The target was the GIY-YIG region of excinuclease ABC subunit C from Gemmata.

Target sequence: MPFWNAKGYRFDVGNLPAVGGVYGILNSARSVIYVGRTEDLSRRIGEHRNNRYHCMHRYDPVSIVFEVITTEKERIIRERTLIAEYGPPCNKTC

Starting nanobody, numbered sequentially along the chain: QVQLVESGGGLVQAGDSLRLSCAASGRTFSSYYMGWFRQALGKEREFVAVISLSGGSTYYTDSVKGRFTISRDNAKNTVYLQMNSLKPEDTAVYYCARSARRRIVGIPLEENYAYWGQGTQVTVSS

In silico complex, binder last:
Amino acid sequence: MPFWNAKGYRFDVGNLPAVGGVYGILNSARSVIYVGRTEDLSRRIGEHRNNRYHCMHRYDPVSIVFEVITTEKERIIRERTLIAEYGPPCNKTC
Amino acid sequence: QVQLVESGGGLVQAGDSLRLSCAASGRTFSSYYMGWFRQALGKEREFVAVISLSGGSTYYTDSVKGRFTISRDNAKNTVYLQMNSLKPEDTAVYYCARSARRRIVGIPLEENYAYWGQGTQVTVSS
């Protein structure tokens, strides 16, 4: 099941809300290059911006989409579903 | 080039059923998302339903859940919308659409859909 909401924030400057959720990092072709989950979208995206060695920085990160999910159990399930849906190059899972 | 042709629209009374069909030309029909959108007079076109590549997953706007069913027959290159318990609020031109790519982000977003039919009118009188 793909992301439902596609309201995108810019990767470099977007101010995401400080709430839990799952997120996707997109390149300019709207391909999903990384999927993650967090209890705080604002904090986590800031960490990604500051970690220049993360795989995503090799794949032209342009925008962020996300879904607000308040429980860790639901975030884990949704993250797995999205990783399976998109097969992102920076999510090297079996 | 992909072409989509809708059929099955018409004038019906509230509570009636209609089945819309969308015939797609071209190869690899089974490799793309297929969806239905609708546009009522004076309103923006809105998402109604979408079905995944294999038909294993379906997604609906809230106002049609439980009343409308999207299905596909990949052997016939056809997608269907079964519309039950029709209401006057369902009156619109219904458009068939095919995704541009095998992966989409933001299911209701029209920008994910590269090919569109000409539409079929559905009118539901009370």

All structures were computed, and every effect came from comparing predicted interfaces, with nothing measured.

## Valine 105 to threonine

Introducing valine 105 to threonine in the binder's CDR3 brought a large decline in predicted binding. The valine had nestled among the target's Phe3, Leu26, Val65 and Tyr86, whereas the mutant could not be placed reliably. Threonine has a similar shape, so the likely problem was a polar hydroxyl in a hydrophobic pocket. The starting design remained the parent.

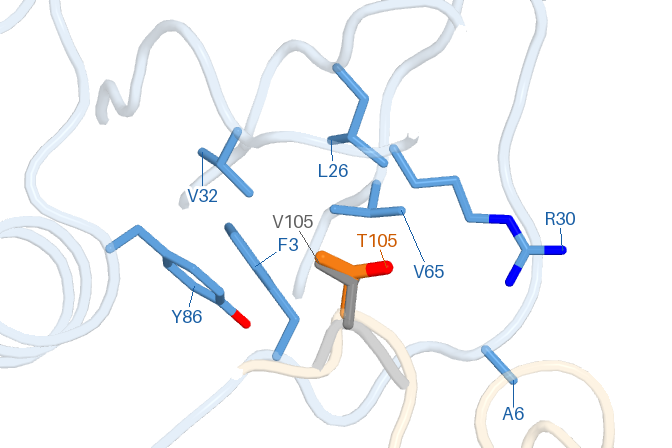
Valine 105 to threonine near target Phe3, Leu26, Val65 and Tyr86, with the old side chain gray, the new one orange and target residues blue. Each close-up shows one of several predicted models, with close polar atoms joined by dashes; a bond that most other predictions lack is treated as absent in the text.

## Serine 31 to threonine

With serine 31 to threonine in CDR1, predicted affinity was neither raised nor lowered relative to the parent. Neither residue made steady contact with the target, so the added methyl group probably had little to act on. Serine stayed.

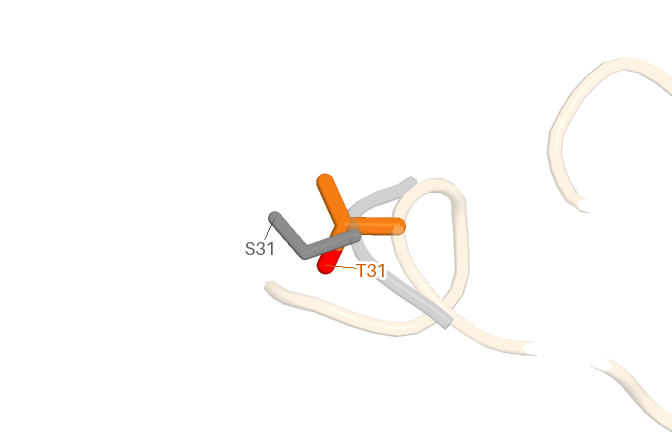
Serine 31 to threonine, with no target residue close enough to draw.

## Glycine 106 to leucine

The glycine 106 to leucine mutant, in CDR3, looked like a long step backward in the prediction. Glycine had formed a backbone-to-backbone hydrogen bond with target Phe3, and with leucine the model found no dependable binding position. Such a close approach of the chains may leave no room for a side chain. The edit was dropped.

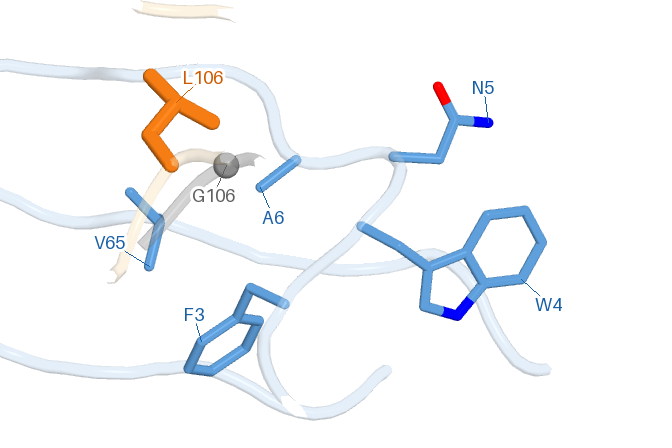
Glycine 106 to leucine beside target Phe3, Trp4 and Val65.

## Positions 57, 59, 101 and 103

Combining serine 57 to threonine and tyrosine 59 to alanine in CDR2 with arginine 101 to lysine and arginine 103 to histidine in CDR3 improved predicted binding. This mutant became the parent.

Thr57 reached target Met1, where serine had made no steady contact. Ala59 kept the tyrosine's contact with Met1 but gave up Pro2 and Trp4, and binder Ile107 also gained contact with Met1. Lys101 hydrogen-bonded to the backbone of target Ala29, which arginine had only grazed. His103, like the arginine before it, bonded to the backbone of target Glu85 and rested against Tyr86. A better fit around the target's N-terminus may have helped, but no single edit could be credited.

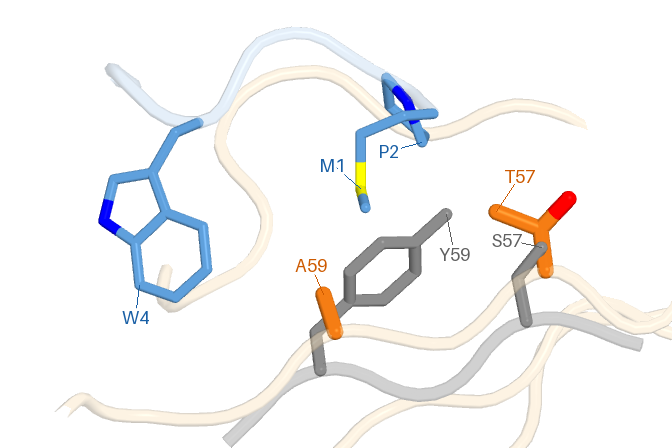
Tyrosine 59 to alanine and serine 57 to threonine near target Met1, Pro2 and Trp4.

## Isoleucine 104 to tryptophan

Changing isoleucine 104 to tryptophan in CDR3 lowered predicted affinity sharply. Isoleucine had lain against target Pro2 while its backbone hydrogen-bonded to Tyr86. The mutant had no reliable placement, perhaps because the indole ring was too bulky for that space. The parent was kept.

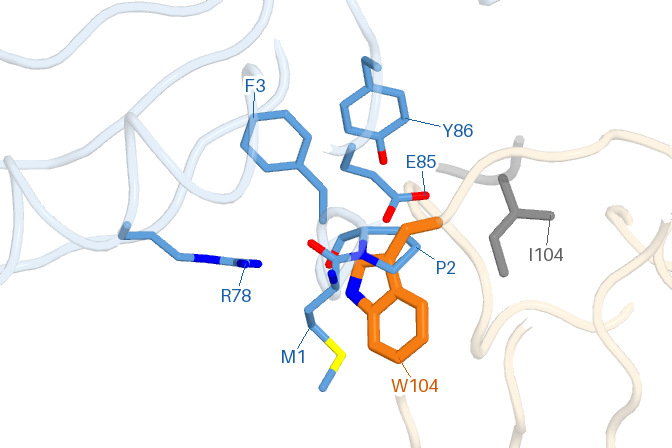
Isoleucine 104 to tryptophan, laid onto the parent's pose, near target Pro2, Glu85 and Tyr86.

## Isoleucine 104 to proline

The isoleucine 104 to proline mutant looked like an improvement in modelled binding and became the parent. The backbone bond to target Tyr86 survived, the contact with Pro2 dropped away in this model, and binder Tyr33 settled against target Glu85. Proline restricts the backbone, so it may have held CDR3 in a shape suited to the site.

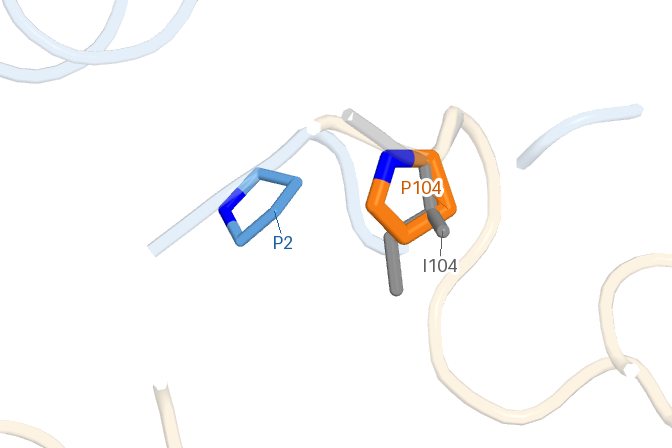
Isoleucine 104 to proline beside target Pro2.

## Proline 104 to arginine

Introducing proline 104 to arginine produced a steep decline in predicted binding. Where proline had supported the backbone bond to target Tyr86, arginine left the binding position uncertain. It removed the ring's constraint and added a long, charged side chain, either of which could have hurt. Proline stayed.

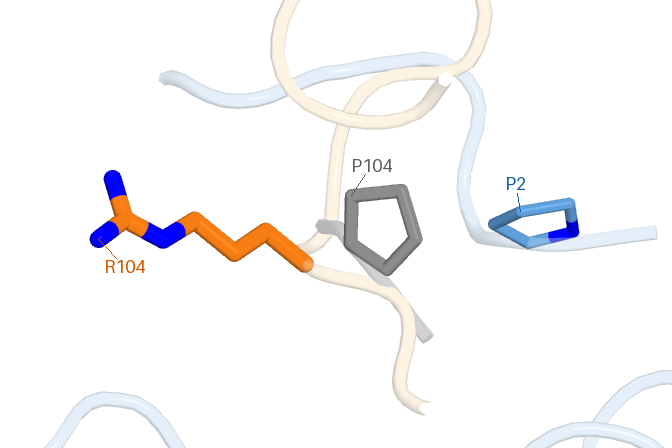
Proline 104 to arginine beside target Pro2.

## Asparagine 112 to tyrosine

With asparagine 112 to tyrosine in CDR3, predicted affinity fell far below the parent's. Asparagine had only brushed target Ala6, while tyrosine lay against target Arg30 and hydrogen-bonded to it. These new contacts did not explain the loss, and showed that an added interaction need not improve a design. The edit was discarded.

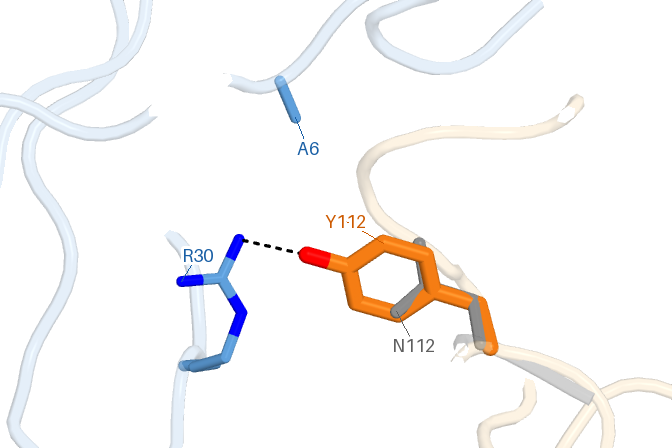
Asparagine 112 to tyrosine near target Ala6 and Arg30.

## Proline 104 to valine

The proline 104 to valine mutant looked like a major setback in the prediction. Valine kept the backbone bond to target Tyr86, but binder Tyr33 no longer pressed against target Glu85, and binder His103 lost a hydrogen bond to that glutamate. This suggested that proline helped position the surrounding residues, and it was retained.

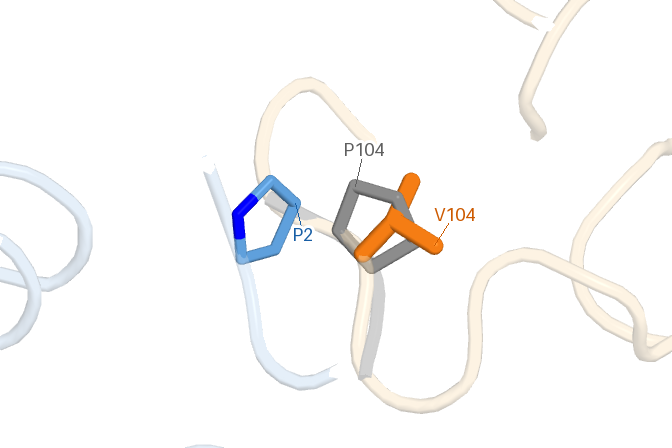
Proline 104 to valine beside target Pro2.

## Glycine 106 to tryptophan

Introducing glycine 106 to tryptophan caused a large drop in predicted binding. Glycine's backbone pairing with target Phe3 gave way to a complex that could not be modelled with confidence. As with leucine, the side chain probably crowded the target, though a need for glycine's backbone freedom would also fit. The parent was unchanged.

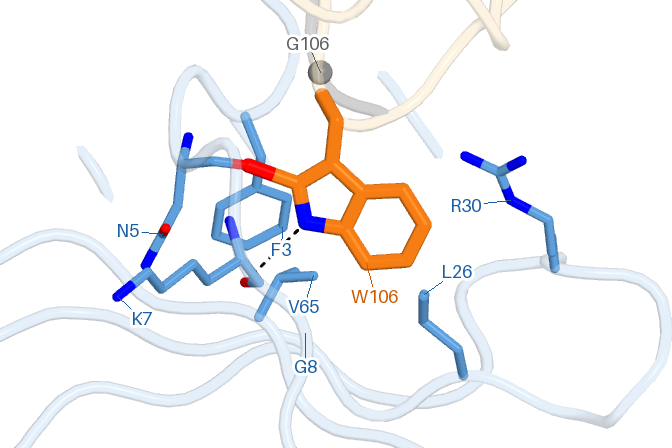
Glycine 106 to tryptophan near target Phe3, Asn5, Leu26 and Val65.

## Leucine 109 to methionine

Changing leucine 109 to methionine in CDR3 left predicted affinity about level with the parent's. Both side chains rested on target Ala6, a small surface that either hydrophobic residue could apparently cover. Leucine was kept.

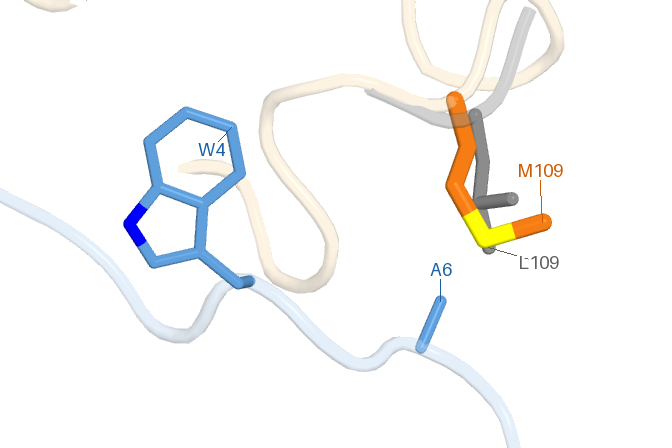
Leucine 109 to methionine near target Trp4 and Ala6.

## Proline 108 to threonine

The proline 108 to threonine mutant, in CDR3, looked like a step forward in predicted binding and became the parent. Proline had simply leaned on target Trp4. Threonine kept that contact and added hydrogen bonds to the Trp4 backbone from both its own backbone and its side chain. Binder Val105 also regained contact with target Phe3. Proline lacks an amide hydrogen and a hydroxyl, so supplying them probably extended the pairing between the chains.

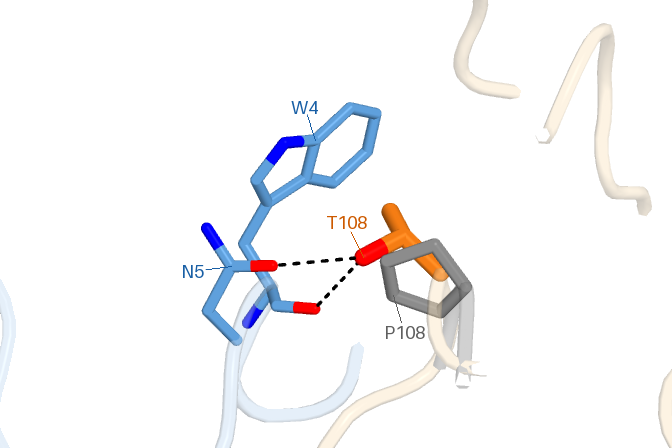
Proline 108 to threonine beside target Trp4 and Asn5.

## Leucine 109 to aspartate

Introducing leucine 109 to aspartate gave no real shift in predicted binding. The shorter, charged side chain only skimmed target Ala6, where leucine had made firmer contact. Together with the methionine result, this suggested that the contact contributed little. The edit was not carried forward.

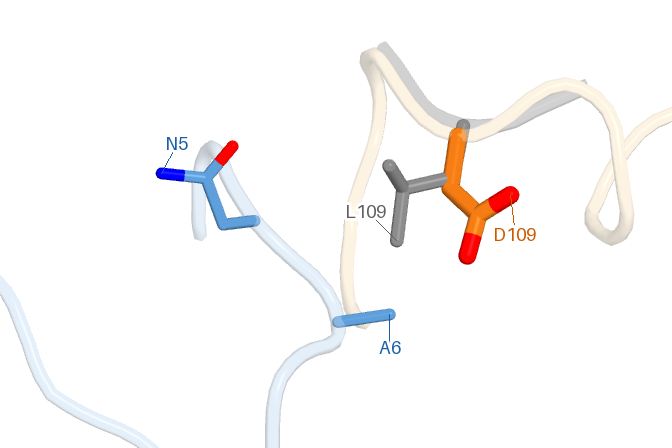
Leucine 109 to aspartate near target Asn5 and Ala6.

## Glycine 55 to serine

With glycine 55 to serine in CDR2, predicted affinity rose above the parent's, and the edit was adopted. Neither residue touched the target steadily, so contacts did not account for the gain. Serine may have steadied the loop indirectly.

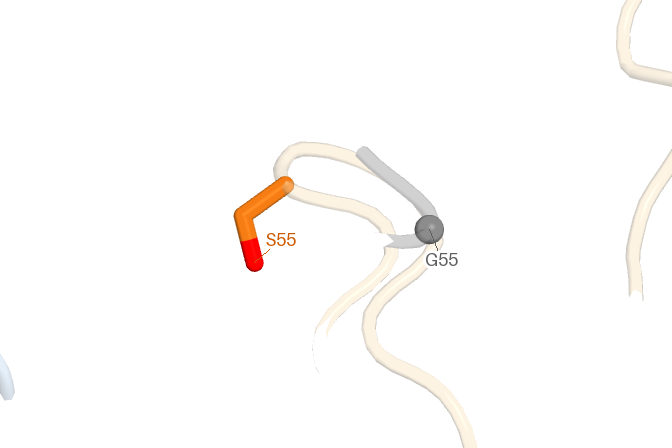
Glycine 55 to serine, with the old binder laid onto the new pose and no target residue close enough to draw.

## Positions 33, 103, 105 and 108

The mutant combining tyrosine 33 to leucine in CDR1 with histidine 103 to glycine, valine 105 to leucine and threonine 108 to leucine in CDR3 looked far worse in the prediction. It had no trustworthy placement and was dropped.

In the parent, Tyr33 and His103 had hydrogen-bonded to target Glu85, with Tyr33 also touching Met1 and Pro2, and His103 touching Tyr86. Val105 had filled the hydrophobic pocket, and Thr108 had bonded to the Trp4 backbone. The edits removed polar side chains and put a larger residue in the pocket, but their effects could not be separated.

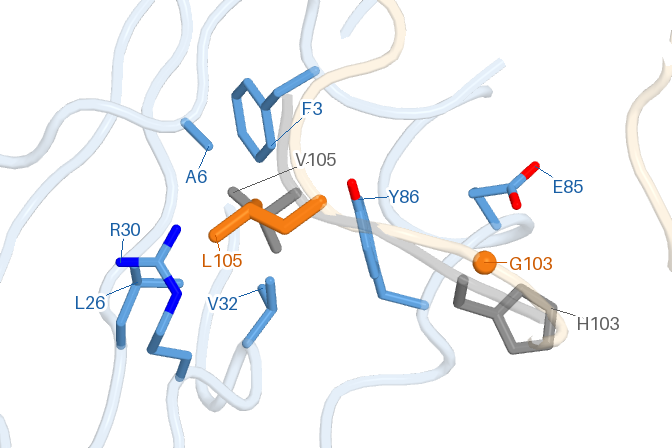
Valine 105 to leucine and histidine 103 to glycine near target Phe3, Leu26, Glu85 and Tyr86.

## Isoleucine 107 to leucine

Introducing isoleucine 107 to leucine in CDR3 brought a decline in predicted binding. Leucine kept the backbone bonds to target Phe3 and Trp4 and the contacts with Met1 and Pro2, but its side chain no longer lay against Trp4. Binder Ala59 also lost contact with Met1, while binder Thr108 gained a hydrogen bond to target Asn5. Moving the side chain's branch point probably loosened the fit. Isoleucine stayed.

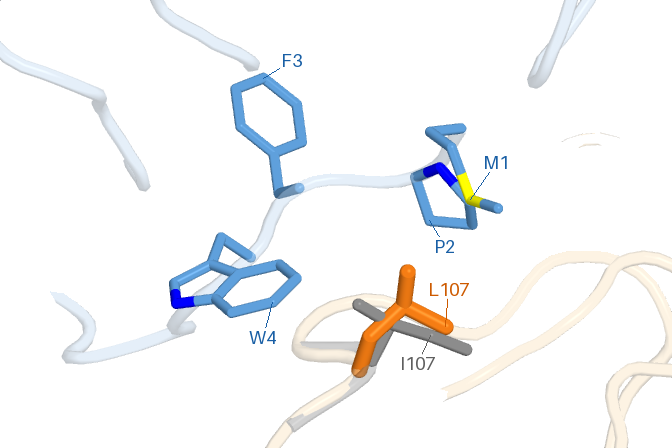
Isoleucine 107 to leucine near target Met1, Pro2, Phe3 and Trp4.

## Isoleucine 107 to methionine

Changing isoleucine 107 to methionine lowered predicted affinity relative to the parent. The backbone bonds held and Thr108 again reached target Asn5, but the side chain met only Pro2, losing Met1 and Trp4. Both replacements thus lost the Trp4 contact, suggesting that isoleucine's beta-branched shape mattered beyond its hydrophobicity. The edit was dropped.

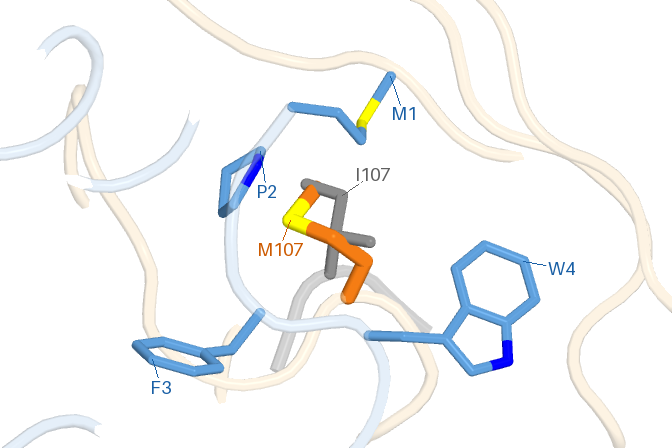
Isoleucine 107 to methionine near target Met1, Pro2, Phe3 and Trp4.

## Positions 57, 101, 104 and 108

The mutant combining threonine 57 to lysine, lysine 101 to leucine, proline 104 to alanine and threonine 108 to serine looked like a large step backward in predicted binding. The model could not settle on a bound position, and the parent stood.

In the parent, Thr57 had touched target Met1, Lys101 had by then only grazed Ala29, Pro104 had met Pro2 and bonded to Tyr86, and Thr108 had paired with Trp4. Losing Pro104 was a plausible cause given the earlier mutants there, but no edit was isolated.

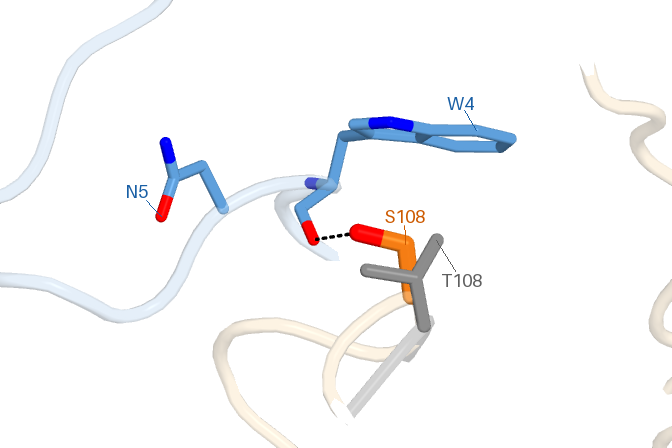
Threonine 108 to serine beside target Trp4 and Asn5.

## The resulting design

The best design overall was the parent established by glycine 55 to serine: QVQLVESGGGLVQAGDSLRLSCAASGRTFSSYYMGWFRQALGKEREFVAVISLSSGTTAYTDSVKGRFTISRDNAKNTVYLQMNSLKPEDTAVYYCARSAKRHPVGITLEENYAYWGQGTQVTVSS

It carried Ser55, Thr57, Ala59, Lys101, His103, Pro104 and Thr108 in place of the starting residues. Its interface was modelled with confidence, and its predicted binding was far better than the starting design's.

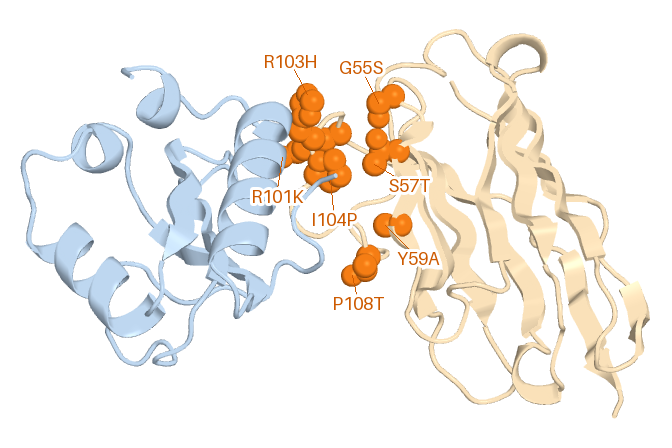
The whole final complex, with the target pale blue, the binder pale orange and side chains that differ from the start as orange spheres.

## What the predictions favored

The predictions favored a CDR3 that paired its backbone with the target's N-terminal Phe3 and Trp4. That stretch did best with glycine at binder position 106, beta-branched isoleucine at 107 against Met1, Pro2 and Trp4, and threonine at 108 to hydrogen-bond with the Trp4 backbone. Beside it, the target pocket of Phe3, Leu26, Val65 and Tyr86 suited a compact, nonpolar valine at 105.

At the target's helical Glu85 and Tyr86, the models favored proline at 104, with hydrogen-bonding Tyr33 and His103 nearby. Binder Val50, Thr57 and Ala59 surrounded target Met1, and framework Phe47 lay against Trp4, though none of these was tested alone. Serine at 55 was preferred without a direct contact, while positions 31 and 109 tolerated the changes tried.

The predictions argued against a polar residue at 105, bulk at 106, tyrosine at 112, leucine or methionine at 107, and tryptophan, arginine or valine at 104.